# Substitutions in a nanobody against methylmalonyl-CoA mutase

The target, bacterial methylmalonyl-CoA mutase: MGKDRRKEKMKVLMARFSLDGHDRGLLSIMSSFRDAGIEVVYIYFSDPKELAKVAEEEDADVIGLTSSMGQHLYIASTLLKVLNERRINAPVIIGGVIPTRDVPELLDMGIKKVFGPGSAPRDAVDFIYGLSI

The starting nanobody, numbered sequentially along the chain: EVQLLESGGGEVQPGGSLRLSCAASGFIFSSSPLSWYRQAPGKQREWVSVILTGGLTLYAESVKGRFTISRDNAKNTLYLQMSSLRAEDTAVYYCAKNERRNVWKPDYWGQGTLVTVKP

A model of the two together, with the target as the first chain:
Amino acid sequence: MGKDRRKEKMKVLMARFSLDGHDRGLLSIMSSFRDAGIEVVYIYFSDPKELAKVAEEEDADVIGLTSSMGQHLYIASTLLKVLNERRINAPVIIGGVIPTRDVPELLDMGIKKVFGPGSAPRDAVDFIYGLSI
Amino acid sequence: EVQLLESGGGEVQPGGSLRLSCAASGFIFSSSPLSWYRQAPGKQREWVSVILTGGLTLYAESVKGRFTISRDNAKNTLYLQMSSLRAEDTAVYYCAKNERRNVWKPDYWGQGTLVTVKP
């Protein structure tokens, strides 16, 4: 049985829930992904249900969320519920300023990895490539 | 070894209330996400609610505002308080234990308890 897959690159859907367009950390992460050969699709969204639809339409391998002013639990719970309902298996990761006490709840929901403010962009790259193993 | 035993089902009038219980054993109760599911006649089993290890609660849209999930770690018991019951809430209700890091795929189920909302 051969691995006849035409997709040569991992594709990450990076999604921001915010009307505020400033996030220098996000730009650094996306640049590191691209330098590592990861295809990045970047969107803003207001409804996590729309994010699930875009991930399916783009055939995303990974969904990356950014933390936005304490709405991370709402966004993550709503998204992961919809992904489960639609049987979409793309792993979800989240980065940004996330309180330590919220990490267990995010992991329970099905978030695969939480990257705090001390995380280097390379940590995310390494994690994504570890998923394909 | 994991055991989940639901109780508290019965017949109730529309608009009424009912409290379901699920007695649990065979695992560290406070360290597992726990959920309620239900299955109406002729329908697929559907998720109702979950309580996470940190205490966050999530609800299916159809029951939000009417049902409350809670747990008593001292009694190893999960609860579902149901209010404003409707005919469409008629179903067998199941307690479920979830694997850590995947609350959407339960690994153990109870036998279920029947809730009937009469016309």
């Amino acid at each position: 049985m051969g691995k006849d897959r035409r997709k040569e690159k991992m594709k990450v859907l990076m999604a921001r829930f915010s009307l505020d367009g400033h996030d220098r950390g996000l730009l650094s992460i996306m640049s590191s992904f691209r330098d590592a050969g990861i295809e990045v699709v970047y969107i803003y969204f207001s409804d996590p249900k729309e994010l699930a639809k875009v991930a399916e339409e783009e055939d995303a391998d990974v969904i990356g969320l950014t933390s936005s002013m304490g709405q991370h639990l709402y966004i993550a719970s709503t998204l992961l519920k919809v992904l489960n309902e639609r049987r979409i298996n793309a792993p979800v990761i989240i980065g940004g300023v996330i309180p330590t006490r919220d990490v267990p709840e995010l992991l329970d929901m099905g978030i695969k990895k939480v990257f705090g403010p001390g995380s280097a962009p390379r940590d995310a790259v390494d994690f994504i490539y570890g998923l394909s193993i | 070894e994991v055991q989940l035993l639901e109780s508290g089902g019965g017949e109730v009038q529309p608009g009424g209330s009912l409290r379901l219980s699920c007695a649990a054993s065979g695992f560290i109760f406070s360290s597992s996400p726990l959920s309620w599911y239900r299955q109406a006649p002729g329908k697929q089993r559907e998720w109702v609610s979950v309580i996470l290890t940190g205490g966050l609660t999530l609800y299916a849209e159809s029951v939000k505002g009417r049902f409350t999930i809670s747990r008593d770690n001292a009694k190893n018991t999960l609860y579902l308080q149901m209010s404003s019951l409707r005919a469409e809430d008629t179903a067998v209700y199941y307690c479920a234990k979830n694997e850590r890091r995947n609350v959407w795929k339960p690994d153990y189920w109870g036998q279920g308890t029947l809730v009937t909302v009469k016309p």

All structures and binding outcomes here are computed predictions, not measurements.

## L56S

The binder's Leu56, in CDR2, hydrogen-bonds through its backbone to target Glu105. Is L56S predicted to bind more strongly or more weakly than the parent sequence, meaning the best design so far?

Much more weakly, and it is dropped. No reliable pose emerges. Serine could make the same backbone bond, so leucine's nonpolar bulk probably matters.

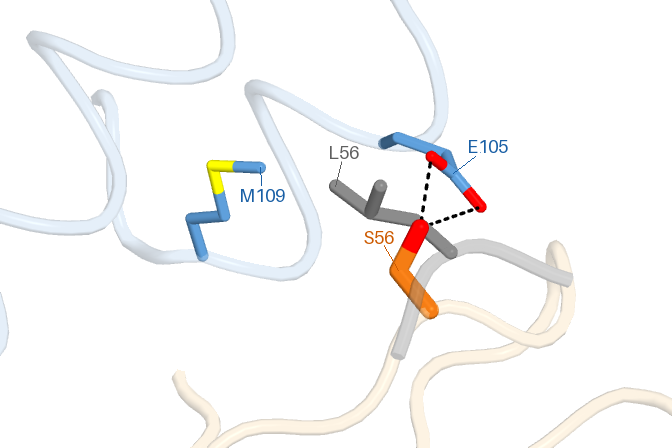
L56S near target Glu105 and Met109, with the old side chain gray, the new one orange and target residues blue. Here and below, any dashes link polar atoms that lie close in one sampled model; only those that persist from model to model count as bonds in the text.

## G54K/L58V/W104S

In CDR2, Gly54 bonds through its backbone to target Glu105, and Leu58 rests on target Ser77. Trp104 in CDR3 covers target Leu80, Lys81 and Asn84 and hydrogen-bonds to the Met109 backbone. What is the expected outcome of G54K/L58V/W104S?

Binding is likely much impaired, and the parent sequence stays. The variant has no dependable placement. Losing the broad tryptophan ring is one plausible cause among three.

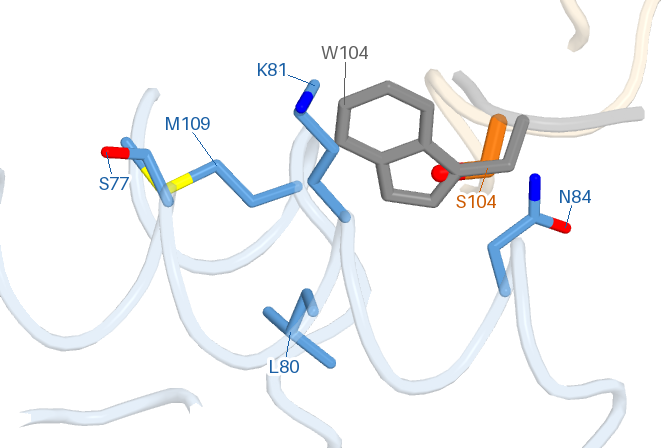
W104S overlaid on the earlier pose, with target Leu80, Lys81, Asn84 and Met109.

## G54A/L58Q/R100H/V103A

Binder Gly54 and Leu58 meet target Glu105 and Ser77, respectively. In CDR3, Arg100 grazes target Asp108, while Val103 lies against it and pairs with its backbone. Would G54A/L58Q/R100H/V103A be a stronger or weaker candidate?

Weaker, the prediction suggests, so it is set aside. Its contacts are uncertain, but a polar residue at 58 and a smaller one at 103 may both cost packing.

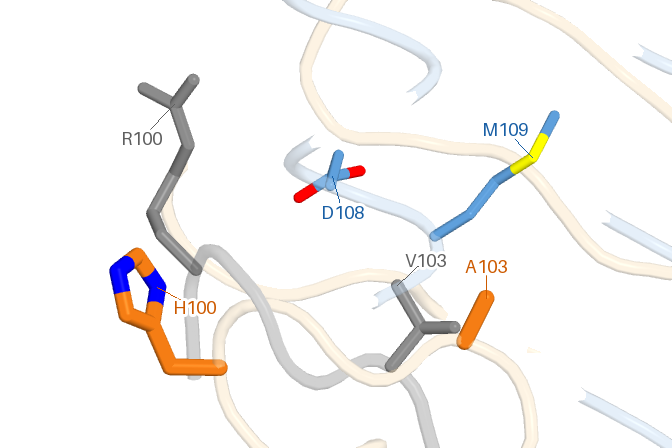
V103A and R100H beside target Asp108 and Met109.

## G55A

The backbone of CDR2's Gly55 hydrogen-bonds to target Glu105. Is G55A a stronger or weaker binder than the parent sequence?

Weaker, as modelled, and glycine stays. No clear binding mode appears. Glycine allows backbone angles that alanine disfavors, so even one methyl group may disturb the turn facing Glu105.

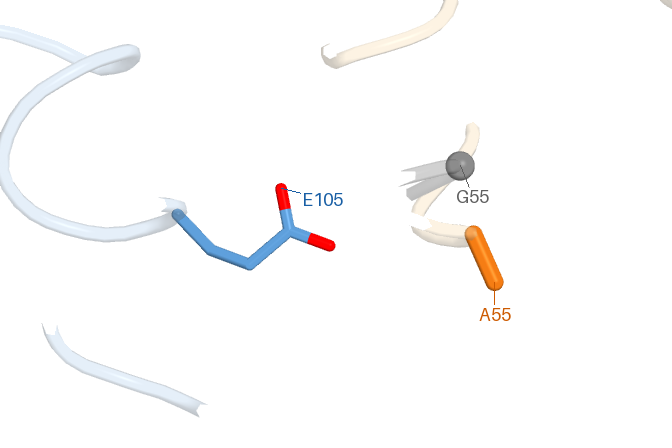
G55A beside target Glu105.

## V103M

Val103 in CDR3 sits against target Asp108, and their backbones share a hydrogen bond. How is V103M expected to affect binding?

It likely improves it, and the variant becomes the parent sequence. Met103 keeps the backbone bond but now leans on target Met109. The longer, flexible side chain seems to reach a nonpolar partner that suits it better than aspartate.

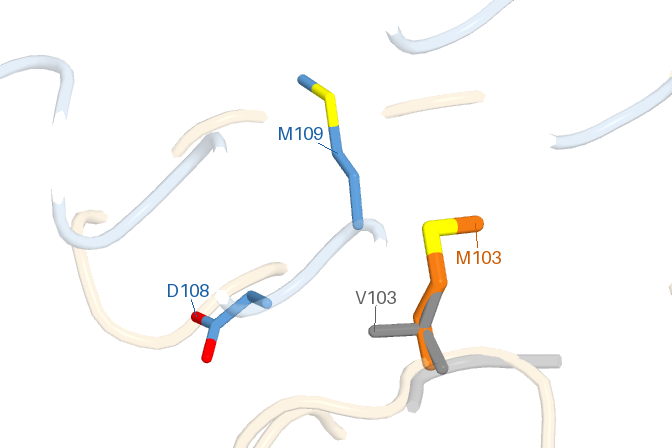
V103M with target Asp108 and Met109.

## L52N/L56I/R101G

In CDR2, Leu52 contacts target Glu105, Asp108 and Met109, and Leu56 both touches and hydrogen-bonds to Glu105. CDR3's Arg101 lies along target Leu107. Would L52N/L56I/R101G make a stronger or weaker candidate?

Far weaker by prediction, and it is not kept. The binder cannot be placed reliably. Polar asparagine may be a poor neighbor for target Met109, though this trial does not isolate it.

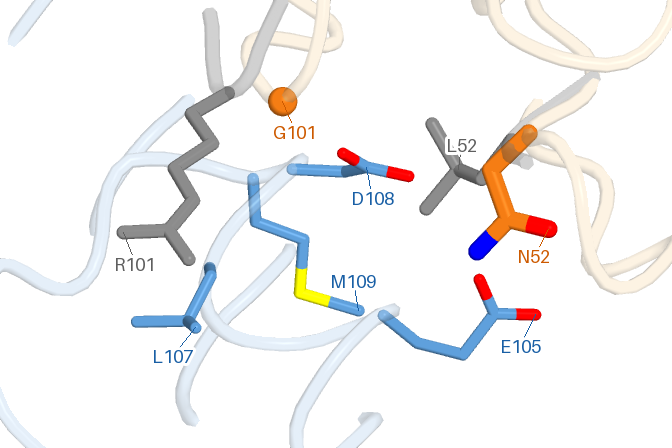
R101G and L52N overlaid on the earlier pose, with target Glu105, Leu107, Asp108 and Met109.

## P33K/L52V/L58V/Y59F

CDR1's Pro33 rests on target Asp108. In CDR2, Leu52 meets target Glu105, Asp108 and Met109, Leu58 meets target Ser77, and Tyr59 brushes target Lys81. Is P33K/L52V/L58V/Y59F stronger or weaker than the parent sequence?

Its computed binding is much weaker, so it is discarded. No trustworthy pose shows why, but shortening both leucines could leave gaps against the target's helices.

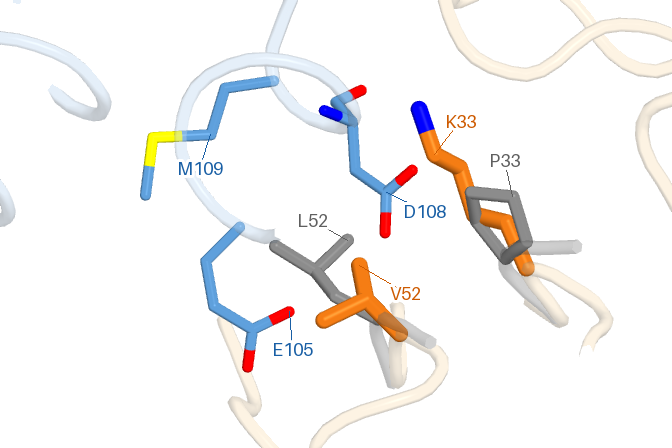
L52V and P33K overlaid on the earlier pose, with target Glu105, Asp108 and Met109.

## P33M/R101G/W104F

Binder Pro33 touches target Asp108, and binder Arg101 touches target Leu107. Binder Trp104 spans target Leu80, Lys81 and Asn84 and bonds to the Met109 backbone. What outcome is expected for P33M/R101G/W104F?

Binding is likely improved, and all three substitutions enter the parent sequence. Met33 keeps the Asp108 contact, Gly101 pairs backbones with Asp108, and Phe104 lies on Lys81 and Asn84 without tryptophan's hydrogen bond.

Elsewhere, binder Met103 reaches target Ser77 and Leu80, and the backbone of binder Tyr59 bonds to Lys81. Binder Leu52 loses its packing against Asp108, and Thr53 its hydrogen bonds to it. Glycine may let CDR3 settle closer while the smaller ring makes room for Met103, but no single substitution can take the credit.

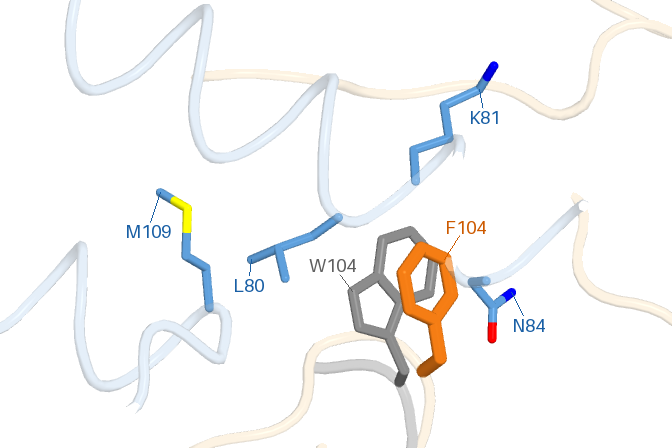
W104F with target Leu80, Lys81, Asn84 and Met109.

## L52Q/G55A/L56R/G101E

Binder Leu52 lies against target Glu105 and Met109. Its CDR2 neighbors make faint contacts, Gly55 with Glu105 and Leu56 with target Leu73 and Ser77. Binder Gly101 pairs backbones with target Asp108. Would L52Q/G55A/L56R/G101E be a stronger or weaker candidate?

Far weaker, it seems from the prediction, and the parent sequence stands. The pose is unresolved. Glutamate near Asp108 could be repelled, and G55A has already fared worse alone.

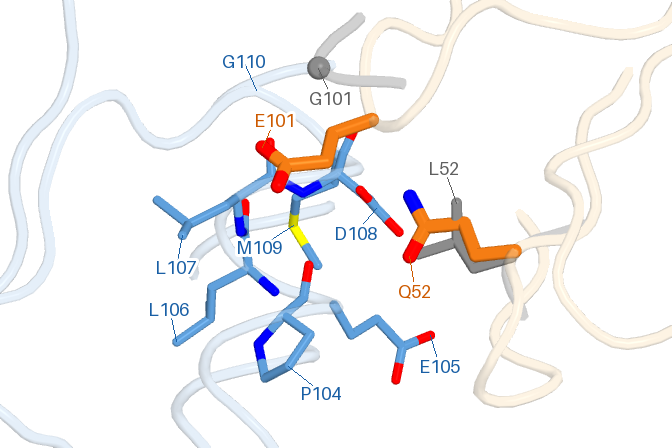
G101E and L52Q overlaid on the earlier pose, with target Pro104 through Gly110.

## R100K/G101L/F104I

Within CDR3, Arg100 now forms a salt bridge with target Asp108, Gly101 bonds to that residue's backbone, and Phe104 covers target Lys81 and Asn84. Is R100K/G101L/F104I a stronger or weaker binder?

Much weaker in the prediction, and it is dropped. No convincing complex forms. Lysine preserves the charge, so the loss may lie in arginine's geometry, glycine's flexibility or the flat aromatic ring.

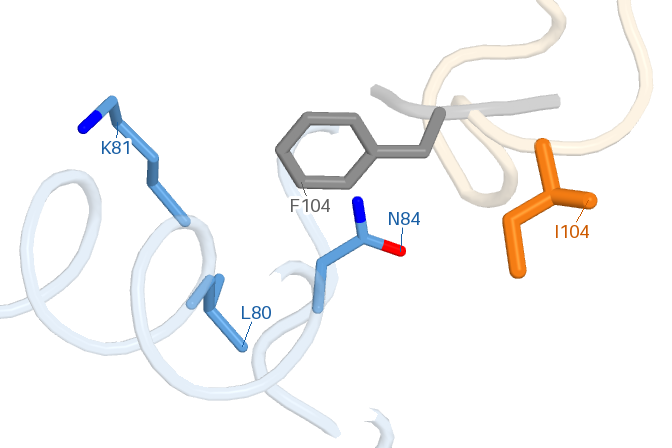
F104I overlaid on the earlier pose, with target Leu80, Lys81 and Asn84.

## M33T/L56F/L58I/N102I

Target Asp108 touches binder Met33 and pairs backbones with binder Asn102. In CDR2, Leu56 skims target Leu73 and Ser77, and Leu58 rests on Ser77. How is M33T/L56F/L58I/N102I expected to fare?

Binding is likely much impaired, and the parent sequence stays. Phe56 contacts target Leu73 and Met109, Ile58 keeps Ser77, and CDR2 gains hydrogen bonds to target Glu105 and Asp108. However, Thr33 and Ile102 only graze Asp108, and binder Gly101 and Met103 lose their backbone bonds to Asp108 and Met109, respectively. The CDR2 gains apparently cannot make up for loosening CDR3.

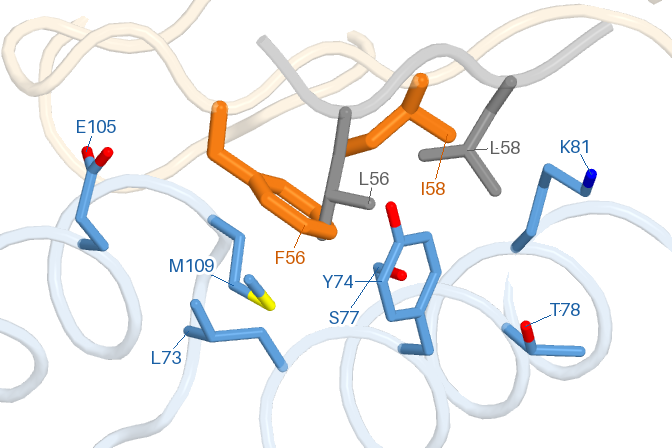
L56F and L58I with target Leu73, Ser77, Glu105 and Met109.

## L58D

Leu58 in CDR2 sits on Ser77, in a target helix. Would L58D be a stronger or weaker candidate?

Far weaker, as computed, so leucine remains. The variant finds no reliable pose. Aspartate probably removes useful nonpolar packing and puts a charge where shedding water is costly, even with target Lys81 nearby.

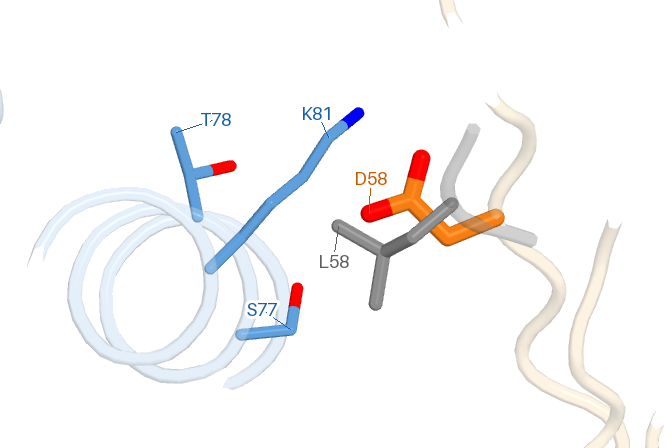
L58D with target Ser77, Thr78 and Lys81.

## L52Y/G55N/R100N/G101Q

Binder Leu52 meets target Glu105 and Met109, and binder Gly55 brushes Glu105. In CDR3, Arg100 and Gly101 hold target Asp108 by a salt bridge and a backbone bond. Is L52Y/G55N/R100N/G101Q stronger or weaker than the parent sequence?

Predicted binding is much weaker, and it is set aside. Its placement is uncertain. Asparagine cannot form the salt bridge, and the three enlarged residues may crowd the interface.

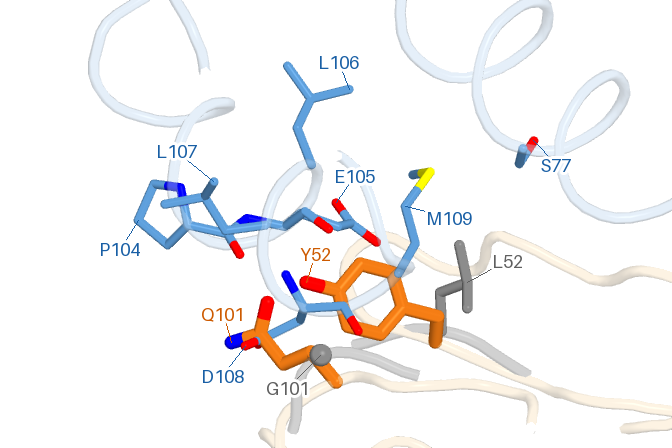
G101Q and L52Y overlaid on the earlier pose, with target Glu105, Asp108 and Met109.

## I28T/S31G/L56I/E99Q

Ile28 and Ser31 in CDR1 and Glu99 in CDR3 make no lasting contact, while CDR2's Leu56 lightly touches target Leu73 and Ser77. What is expected of I28T/S31G/L56I/E99Q?

Binding is likely improved, and this becomes the parent sequence. Ile56 nestles against target Leu73 and Tyr74, Gln99 just reaches target Asp108, and Thr28 and Gly31 still have no steady partner. Isoleucine may fit the hydrophobic patch better, and removing a negative charge near Asp108 may help, but these effects are not separated.

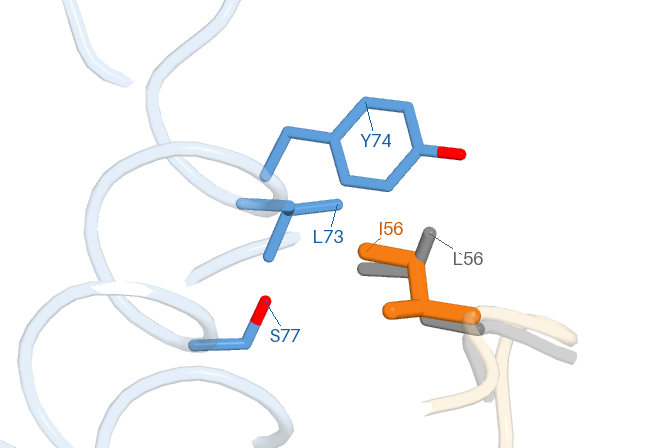
L56I with target Leu73, Tyr74 and Ser77.

## M33W

Met33 in CDR1 lies against target Asp108. Would M33W make a stronger or weaker candidate?

Far weaker, the prediction suggests, and methionine stays. The binder adopts a different pose, with Trp33 on target Val41 and Ile43. The rigid ring is probably too large for the original site.

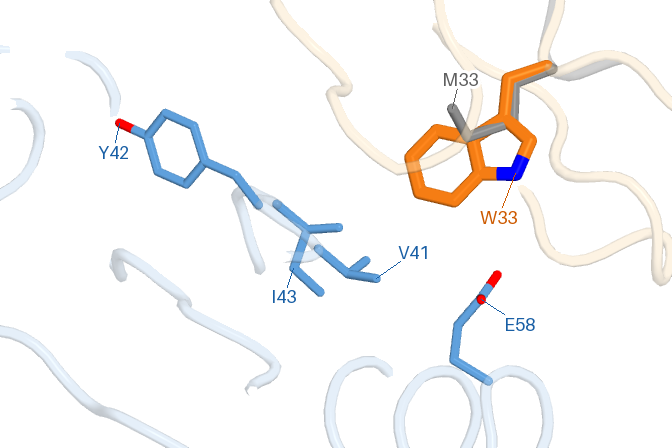
M33W with the old binder overlaid on the new pose, near target Val41, Tyr42, Ile43 and Glu58.

## N98A

Asn98 in CDR3 has no consistent contact with the target. Is N98A a stronger or weaker binder?

Neither: it is predicted to be about on par with the parent sequence, which is retained. Ala98 also lacks a target partner. Binder Arg100 loses its packing against target Asp108, apparently at little cost.

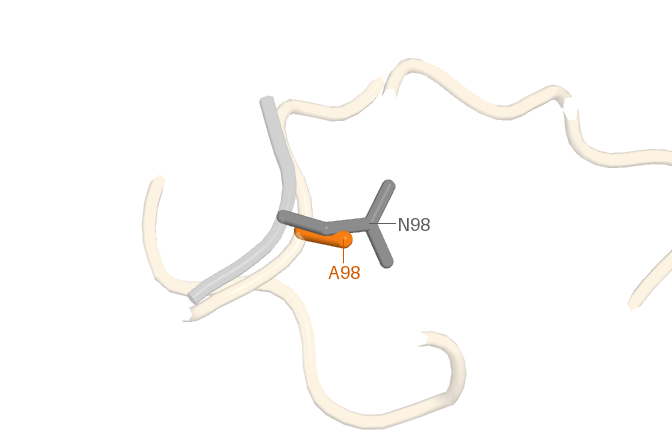
N98A, with no target residue close enough to draw.

## G54N/Q99R/F104H

The backbone of binder Gly54 bonds to target Glu105. In CDR3, Gln99 grazes target Asp108, and Phe104 rests on target Lys81 and Asn84. What is the expected outcome of G54N/Q99R/F104H?

Binding is likely much impaired, and it is not kept. Without a dependable pose the cause is unclear, though asparagine may alter the CDR2 turn and histidine offers a smaller, more polar ring.

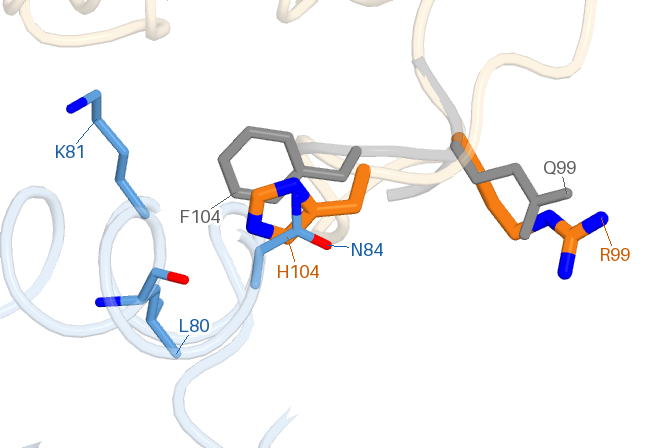
F104H and Q99R overlaid on the earlier pose, with target Leu80, Lys81 and Asn84.

## I28T/S31G/P33M/L56I/E99Q/R101G/V103M/W104F

The best design overall carries these substitutions and is predicted to bind far better than the starting nanobody, with a confidently modelled interface.

Its sequence: EVQLLESGGGEVQPGGSLRLSCAASGFTFSGSMLSWYRQAPGKQREWVSVILTGGITLYAESVKGRFTISRDNAKNTLYLQMSSLRAEDTAVYYCAKNQRGNMFKPDYWGQGTLVTVKP

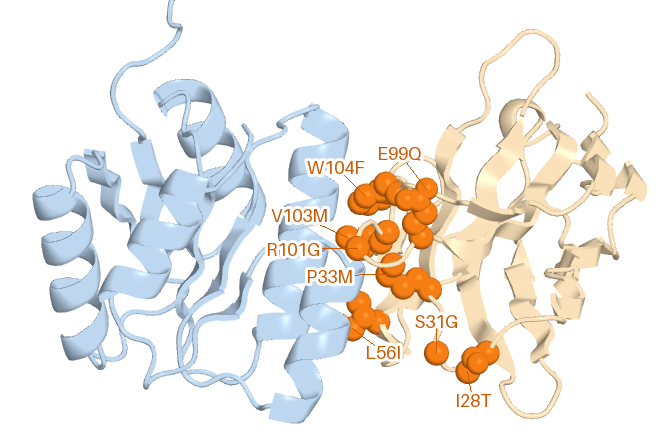
The final complex, with the target pale blue, the binder pale orange and side chains that differ from the start as orange spheres.

## What does this target want from a binder?

The predictions favor a CDR3 that fits closely against target Asp108 and Met109. Binder Arg100 supplies a salt bridge to Asp108, Gly101 and Asn102 pair with its backbone, and Met103 pairs with the backbone of Met109. A long, flexible, nonpolar side chain at 103, here touching target Ser77, Leu80 and Met109, is the only gain isolated by a single substitution. A hydrophobic aromatic ring at 104 appears to suit target Lys81 and Asn84.

In CDR2, they favor aliphatic side chains: Leu52 on target Met109, Ile56 on target Leu73 and Tyr74, and Leu58 on target Ser77 and Lys81. They also favor keeping glycines at 54 and 55, in the turn facing target Glu105. CDR1's Met33 rests on Asp108. Framework Trp47 contacts target Lys81, and framework Glu61 forms a salt bridge with it while sitting near the like charge of target Glu85; neither framework position is tested.

The predictions most clearly disfavor serine at binder position 56, aspartate at 58, tryptophan at 33 and, less severely, alanine at 55. Replacing Leu52, Gly54, Arg100 or Gly101 also accompanies weaker predicted binding, though always alongside other substitutions. Extra contacts elsewhere do not appear worth the loss of CDR3's backbone hydrogen bonds.